# Designing an antibody against a Digenea UPF0506 protein

## The starting interface

The target is a UPF0506 domain-containing protein from Digenea, or possibly one domain of it, and the binder is an antibody Fv. Every structure and outcome here is computed, so the effects are plausible predictions that no experiment has verified.

Target: MQFTQTTSIFTALLMLLVVSNTERCGQLGEKCSRFYKDQLPCCWPNKCQQVDEYTGKCVTCIKTDEFCVDSSECCSKSCHLYLCT

Starting design: VH: EVQLVESGGGLVQPGGSLRLSCAASGFEYALFFDHWVRQAPGKGLEWVGALGLRDRTHYNSNLKSRFTISRDTSKNTVYLQMNSLRAEDTAVYYCARREFTKRGPSELYWGQGTLVTVSS VL: DIQMTQSPSSLSASVGDRVTITCRASESIGSYLSWYQQKPGKAPKLLIYNANSLESGVPSRFSGSGSGTDFTLTISSLQPEDFATYYCKQDYRSPRTFGQGTKVEIK

Co-folded model of the target and the binder:
Amino acid sequence: MQFTQTTSIFTALLMLLVVSNTERCGQLGEKCSRFYKDQLPCCWPNKCQQVDEYTGKCVTCIKTDEFCVDSSECCSKSCHLYLCT
Amino acid sequence: EVQLVESGGGLVQPGGSLRLSCAASGFEYALFFDHWVRQAPGKGLEWVGALGLRDRTHYNSNLKSRFTISRDTSKNTVYLQMNSLRAEDTAVYYCARREFTKRGPSELYWGQGTLVTVSS
Amino acid sequence: DIQMTQSPSSLSASVGDRVTITCRASESIGSYLSWYQQKPGKAPKLLIYNANSLESGVPSRFSGSGSGTDFTLTISSLQPEDFATYYCKQDYRSPRTFGQGTKVEIK
Repeated sequence: MQFTQTTSIFTALLMLLVVSNTERCGQLGEKCSRFYKDQLPCCWPNKCQQVDEYTGKCVTCIKTDEFCVDSSECCSKSCHLYLCT
Repeated sequence: EVQLVESGGGLVQPGGSLRLSCAASGFEYALFFDHWVRQAPGKGLEWVGALGLRDRTHYNSNLKSRFTISRDTSKNTVYLQMNSLRAEDTAVYYCARREFTKRGPSELYWGQGTLVTVSS
Repeated sequence: DIQMTQSPSSLSASVGDRVTITCRASESIGSYLSWYQQKPGKAPKLLIYNANSLESGVPSRFSGSGSGTDFTLTISSLQPEDFATYYCKQDYRSPRTFGQGTKVEIK
């Protein structure tokens, strides 16, 4: 697959644009928050997996038994009663 | 109508154990996080721990070995089990509940506090 | 653990004064900081969360600012009911830690 080379150049240009603006998004593993919406959002298409009341971390999909509002954000693609199932 | 009421405080000897209760009533939201915060006489606030979704707990690292937070959902009550008590555990213990909607934080409610005195 | 240091430890001010209280974290905590007010014999009351978000029901004379390690609580025009001790708390990681408090006294 040659997606990584083309994606890398495109990603570098996007990173340059993000750095030249005052706004930035969170990379995988970086801190985020779902309940305190003034916080920095995770870079698309990553999701904020809440770790505790205040903070979460940016992940590719939200694990089972973690907070969700939409089935599409769960690794399982199933969100029931605010928990990934 | 919303109320948090602590109970179970009192005098206990060093090395003893005590369980505090925080009874919740009048709350409407299903999404909330509960906290215990303590304050030694004449001192500042100290976070003890929290209880969140699926009974996930977080603790003050200095207290983790001796203190346990749990919940009885059928009684709408949160507990703080304190073991191996020491004089420095003497404090007023507050419970608090932070409610959330899907749009973000709502109200933060506090109980009245309950005094724990650890002395011989 | 993240240490939170408040300054000053106490201050005296007159009704109507602009009061500022600072809070410094021992490491960067982004904007994960809250401010609390506590009057003698009472439970604490949340004023500001997320560094600069005003809690519902809190008067607009209270405001918060800062990010990273340095944070400020400002009371734009001190009122008699603002006599209290103020605490910051970091919400960045467990364990949550409070500053030592700043006592605001009316001159």

Numbering is sequential along each chain. Binder residues are marked VH or VL, and unmarked residues belong to the target.

The antibody sits mostly on loops. VH covers F35 and F67, and its CDR-H2 arginines pair with D65 and E66. VL meets D38, Q39 and Y54, while both chains touch Y36. Each round is compared with the running best, and its replacements are kept only if they improve on it.

## VL around Y36 and Y54

Q: Framework residue VL Y49 rests against Y36, and VL D91 in CDR-L3 against Y54. What do VL Y49E and VL D91N do together?

A: The pair is predicted to boost binding and is kept. VL E49 still touches Y36 and accepts a hydrogen bond from Y54, which VL N91 also contacts. That new bond may help, but neither replacement can be credited alone.

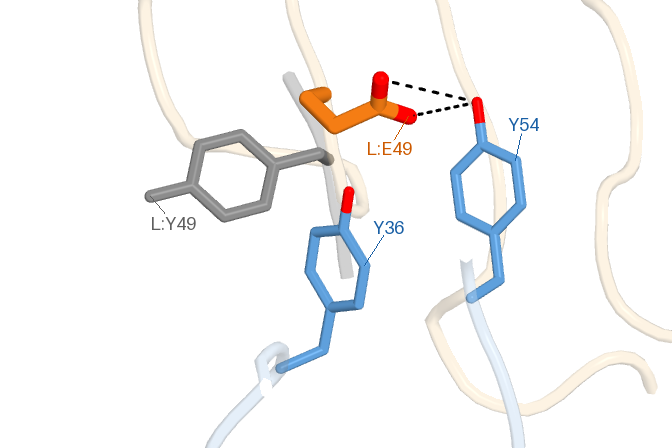
VL Y49E beside Y36 and Y54, with the old side chain gray, the new one orange and target residues blue. Each close-up shows one of several predicted models, with close polar atoms joined by dashes; the text counts only contacts that most of the models share.

Q: VL Y32 in CDR-L1 hydrogen-bonds to Q39 and touches Y54 and T55. What follows from VL Y32F?

A: A predicted boost in binding makes this the running best. The ring loses the hydrogen bond but adds contact with Y36 and D38. Perhaps the hydroxyl cost more to bury than its bond repaid.

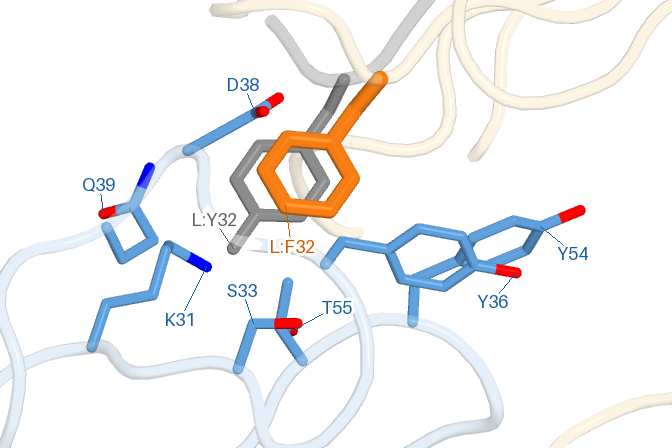
VL Y32F among Y36, D38, Q39, Y54 and T55.

## The VH loops and CDR-L3

Q: VH L31 in CDR-H1 lies against F67 and L83. How does VH L31F fare?

A: It is predicted to diminish binding. The ring trades L83 for F35, and VH F100 loses Q50 and F67, suggesting that extra bulk disturbs the neighbouring loop.

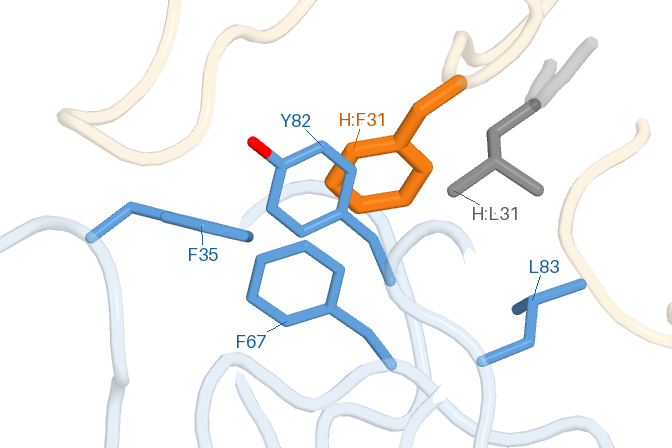
VH L31F with F35, F67, Y82 and L83.

Q: VH P105 in CDR-H3 touches F35, Y36 and E53, while VL R96 in CDR-L3 forms a salt bridge with D52. What about VH P105F with VL R96T?

A: Together they are expected to diminish binding. VH F105 meets R34 and F35 instead, and VL T96 makes no lasting contact. The lost salt bridge, the bulky ring or both could be responsible.

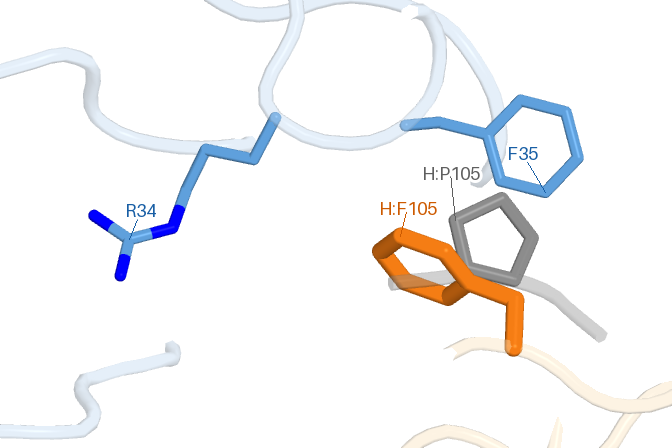
VH P105F near R34 and F35, with the old binder overlaid on the new pose.

Q: VH R56 in CDR-H2 pairs with E66 and hydrogen-bonds to the V51 backbone. What does VH R56H do?

A: Predicted binding hardly moves. Histidine gives up V51 but hydrogen-bonds to E66, which may be an adequate substitute for the salt bridge.

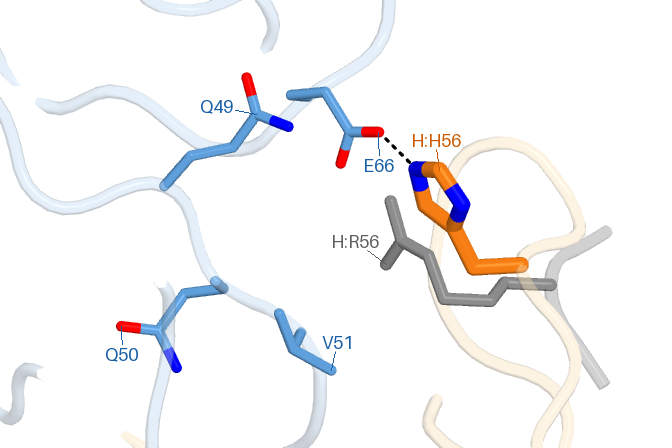
VH R56H with Q49, Q50, V51 and E66.

Q: Nearby, VH H58 only grazes V51. Does VH H58R matter?

A: Yes, it is predicted to boost binding and carries forward. Arginine also just brushes V51, so its own contacts offer no explanation. Elsewhere, VH R54 gains a hydrogen bond to the T64 backbone, and VL N91 gains one to Y54.

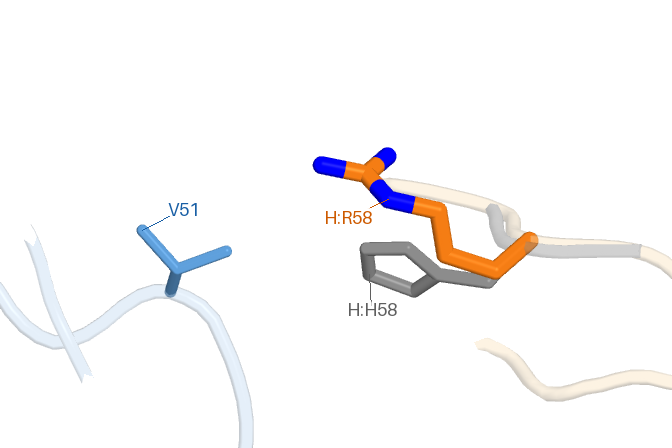
VH H58R near V51.

Q: VH P105 now rests on Y36 and E53. What happens with VH P105L?

A: The model predicts sharply diminished binding. Leucine touches F35 and E53 but leaves Y36, and several hydrogen bonds elsewhere disappear. Removing proline's rigid ring may unsettle CDR-H3 in this setting.

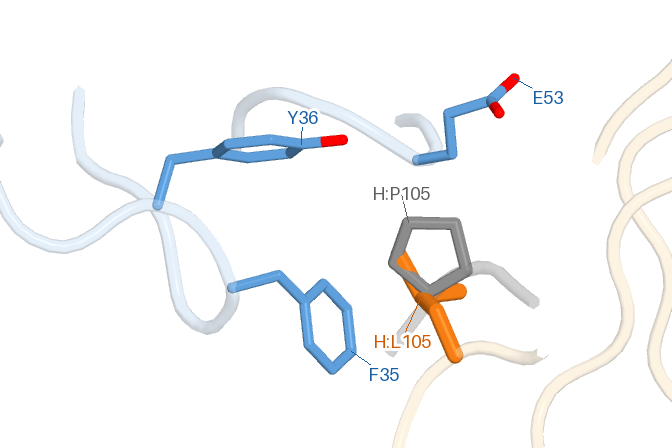
VH P105L beside F35, Y36 and E53.

Q: VH T101 in CDR-H3 skims F35 and F67. How does VH T101H turn out?

A: Binding is predicted to diminish greatly. Histidine scarcely reaches F67, while VH P105 loses Y36 and VH R54 loses T64. The larger side chain may shift the loop without adding useful contact.

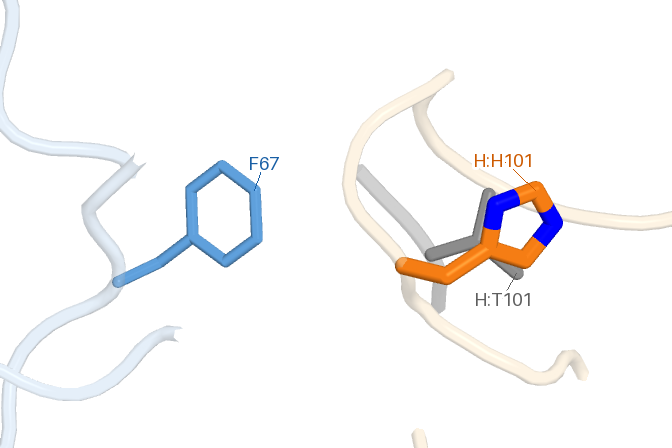
VH T101H near F67.

## The aromatic side chains of CDR-L1 and CDR-H3

Q: VL F32 touches Y36, D38, Y54 and T55. What is the effect of VL F32L?

A: Binding is predicted to stay about level, although leucine keeps only Y36. This suggests that the earlier gain owed more to losing the hydroxyl than to the ring's contacts.

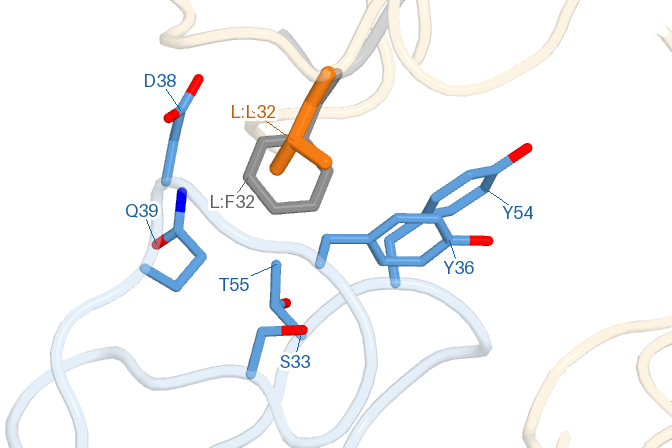
VL F32L among Y36, D38, Q39, Y54 and T55.

Q: VH F100 in CDR-H3 spans F35, Q50, E53 and F67, and VL E49 hydrogen-bonds to Y54. What comes of VH F100L with VL E49Y?

A: This combination is predicted to diminish binding severely. Leucine retains only F35 and F67, and the restored tyrosine touches Y36 with no bond to Y54. Either loss could account for the drop.

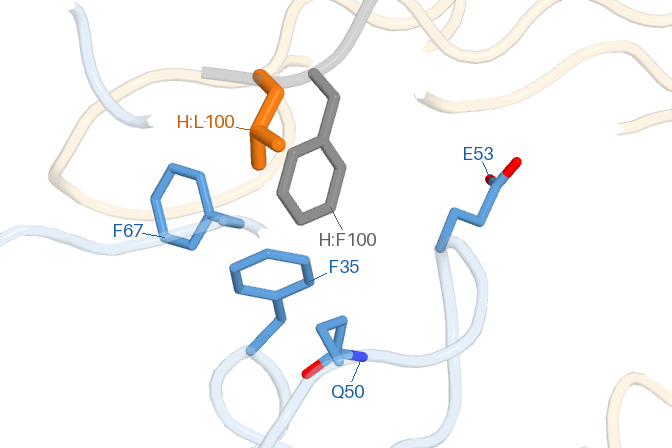
VH F100L with F35, Q50, E53 and F67.

Q: With VH F100 on those same four residues, what does VH F100W do alone?

A: Diminished binding is the prediction. Tryptophan keeps all four and adds D52, but VH P105 loses Y36 and VH R56 loses some contact with V51. The larger ring probably displaces its neighbours.

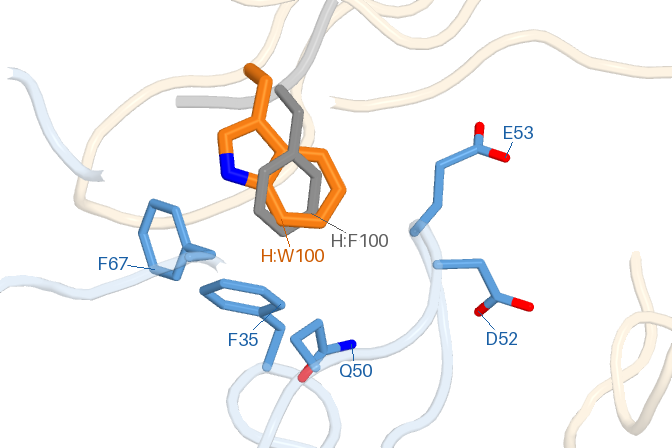
VH F100W with F35, Q50, D52, E53 and F67.

## VH along the target's C-terminal loops

Q: VH L31 contacts F67 and L83, and VH P105 contacts Y36 and E53. What if VH L31A accompanies VH P105L?

A: The two are predicted to boost binding, and both enter the running best. VH A31 meets Y82 and L83, and VH L105 covers F35, Y36 and E53. VH Y29 gains L81 and Y82, while VH A30 forms a backbone-to-backbone hydrogen bond with L81.

Since VH P105L fared badly alone, alanine makes the difference, probably by letting CDR-H1 approach more closely. Whether it needs the leucine is untested.

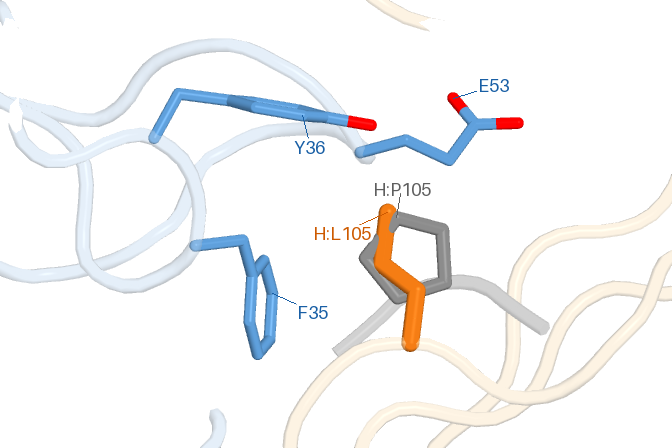
VH P105L beside F35, Y36 and E53.

Q: VH R54 in CDR-H2 touches D65, pairs with E66 and hydrogen-bonds to the T64 backbone. How does VH R54K compare?

A: Little change in binding is predicted. Lysine loses both polar bonds but stays against D65 and E66, so a positive charge near these acids may suffice.

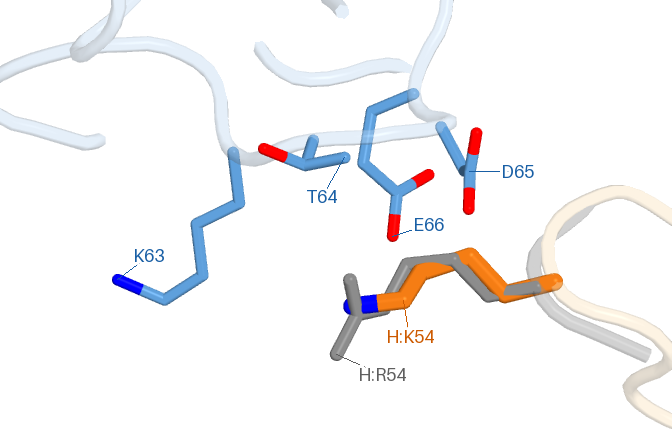
VH R54K along K63, T64, D65 and E66.

Q: VH R54 holds that acidic loop, and VH T101 now touches Y82. What do VH R54L and VH T101L do?

A: They are predicted to diminish binding steeply. VH L54 touches D65 and L83 with no charge to offer, VH L101 has no stable contact, and CDR-H1 lets go of L81. Lost charge pairing is a plausible cause, though the two effects cannot be separated.

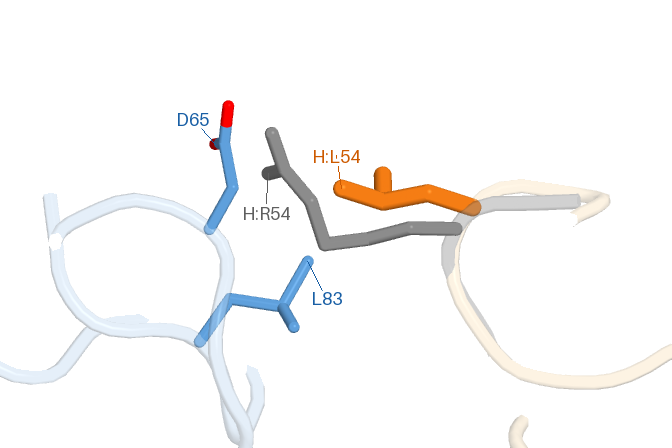
VH R54L near D65 and L83, with the old binder overlaid on the new pose.

Q: VH A31 sits against Y82 and L83. What results from VH A31V?

A: Valine is expected to diminish binding. It adds F67, but VH A30 loses its backbone bond to L81. Even a small branched side chain seems to hold the loop away.

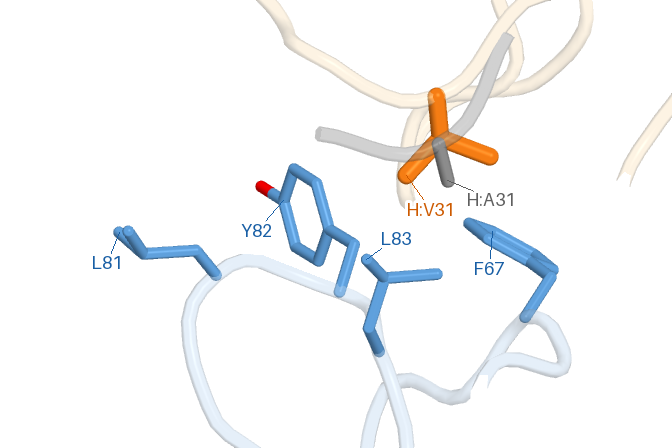
VH A31V with F67, L81, Y82 and L83.

## VL near D38 and Y54

Q: VL S31 in CDR-L1 makes glancing contact with D38. What does VL S31G change?

A: Predicted binding is essentially unchanged. Glycine merely brushes Y36, so this position probably contributes little either way.

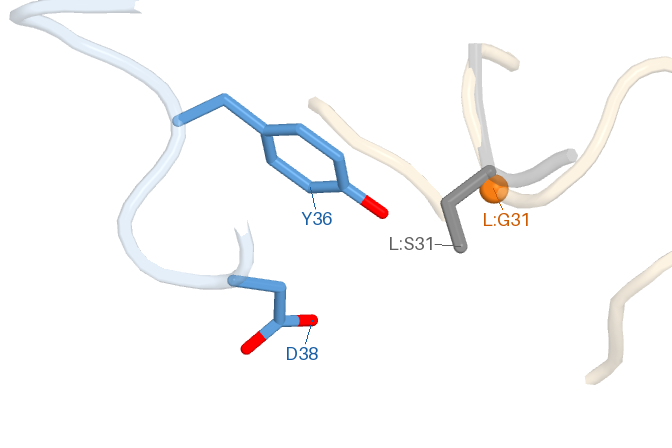
VL S31G near Y36 and D38.

Q: VL K89 in CDR-L3 only just reaches Y54. How does VL K89D fare?

A: The charge reversal is predicted to diminish binding. Aspartate finds no steady partner, and VL E49 loses its hydrogen bond to Y54. A negative charge may be unwelcome facing a surface that carries D52 and E53.

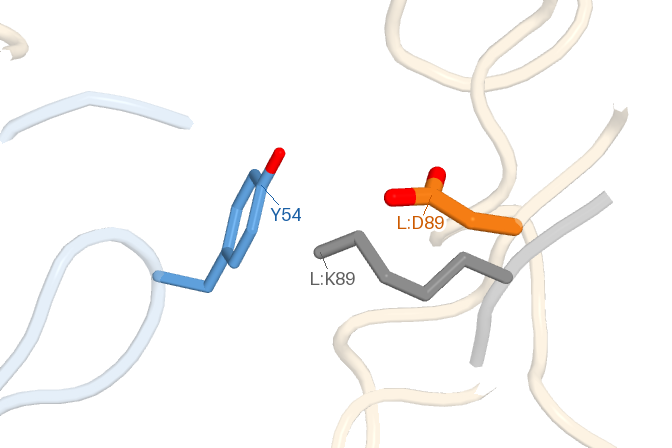
VL K89D near Y54.

## What the target wants

The best design overall carries VH L31A, H58R and P105L with VL Y32F, Y49E and D91N. It is predicted to bind far better than the start, and its interface is modelled with confidence.

Final design: VH: EVQLVESGGGLVQPGGSLRLSCAASGFEYAAFFDHWVRQAPGKGLEWVGALGLRDRTRYNSNLKSRFTISRDTSKNTVYLQMNSLRAEDTAVYYCARREFTKRGLSELYWGQGTLVTVSS VL: DIQMTQSPSSLSASVGDRVTITCRASESIGSFLSWYQQKPGKAPKLLIENANSLESGVPSRFSGSGSGTDFTLTISSLQPEDFATYYCKQNYRSPRTFGQGTKVEIK

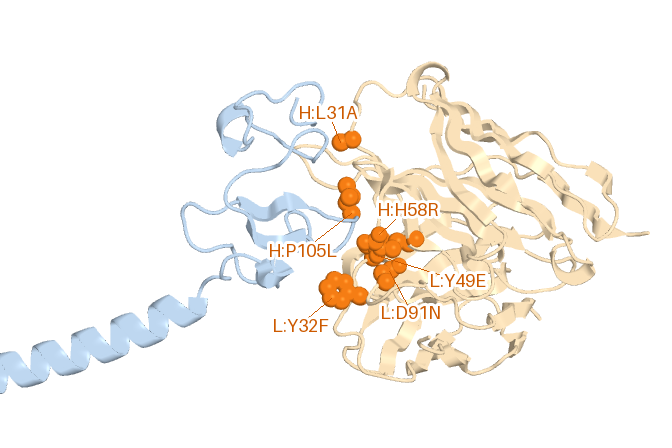
The final complex, with the target pale blue, the binder pale orange and side chains that differ from the start as orange spheres.

The predictions favor a closely fitted hydrophobic centre. Phenylalanine suits VH 100, against F35 and F67. Alanine at VH 31 appears to let CDR-H1 settle on L81, Y82 and L83, and leucine at VH 105 is favored only alongside it. Threonine remains the best choice tried at VH 101.

The acidic loops are met by positive or hydrogen-bonding side chains: arginine or lysine at VH 54 and arginine or histidine at VH 56 near E66, with VH H35, VH R98 and VL R96 around D52 and E53. Arginine at VH 58 and lysine at VL 89 are favored despite little direct contact. Around Y36 and Y54, the predictions favor the polar pair VL E49 and VL N91, plus phenylalanine or leucine at VL 32.

They argue against extra bulk at VH 31, 100 and 101, and against an acid at VL 89. Added contacts are not enough if a side chain dislodges its neighbours.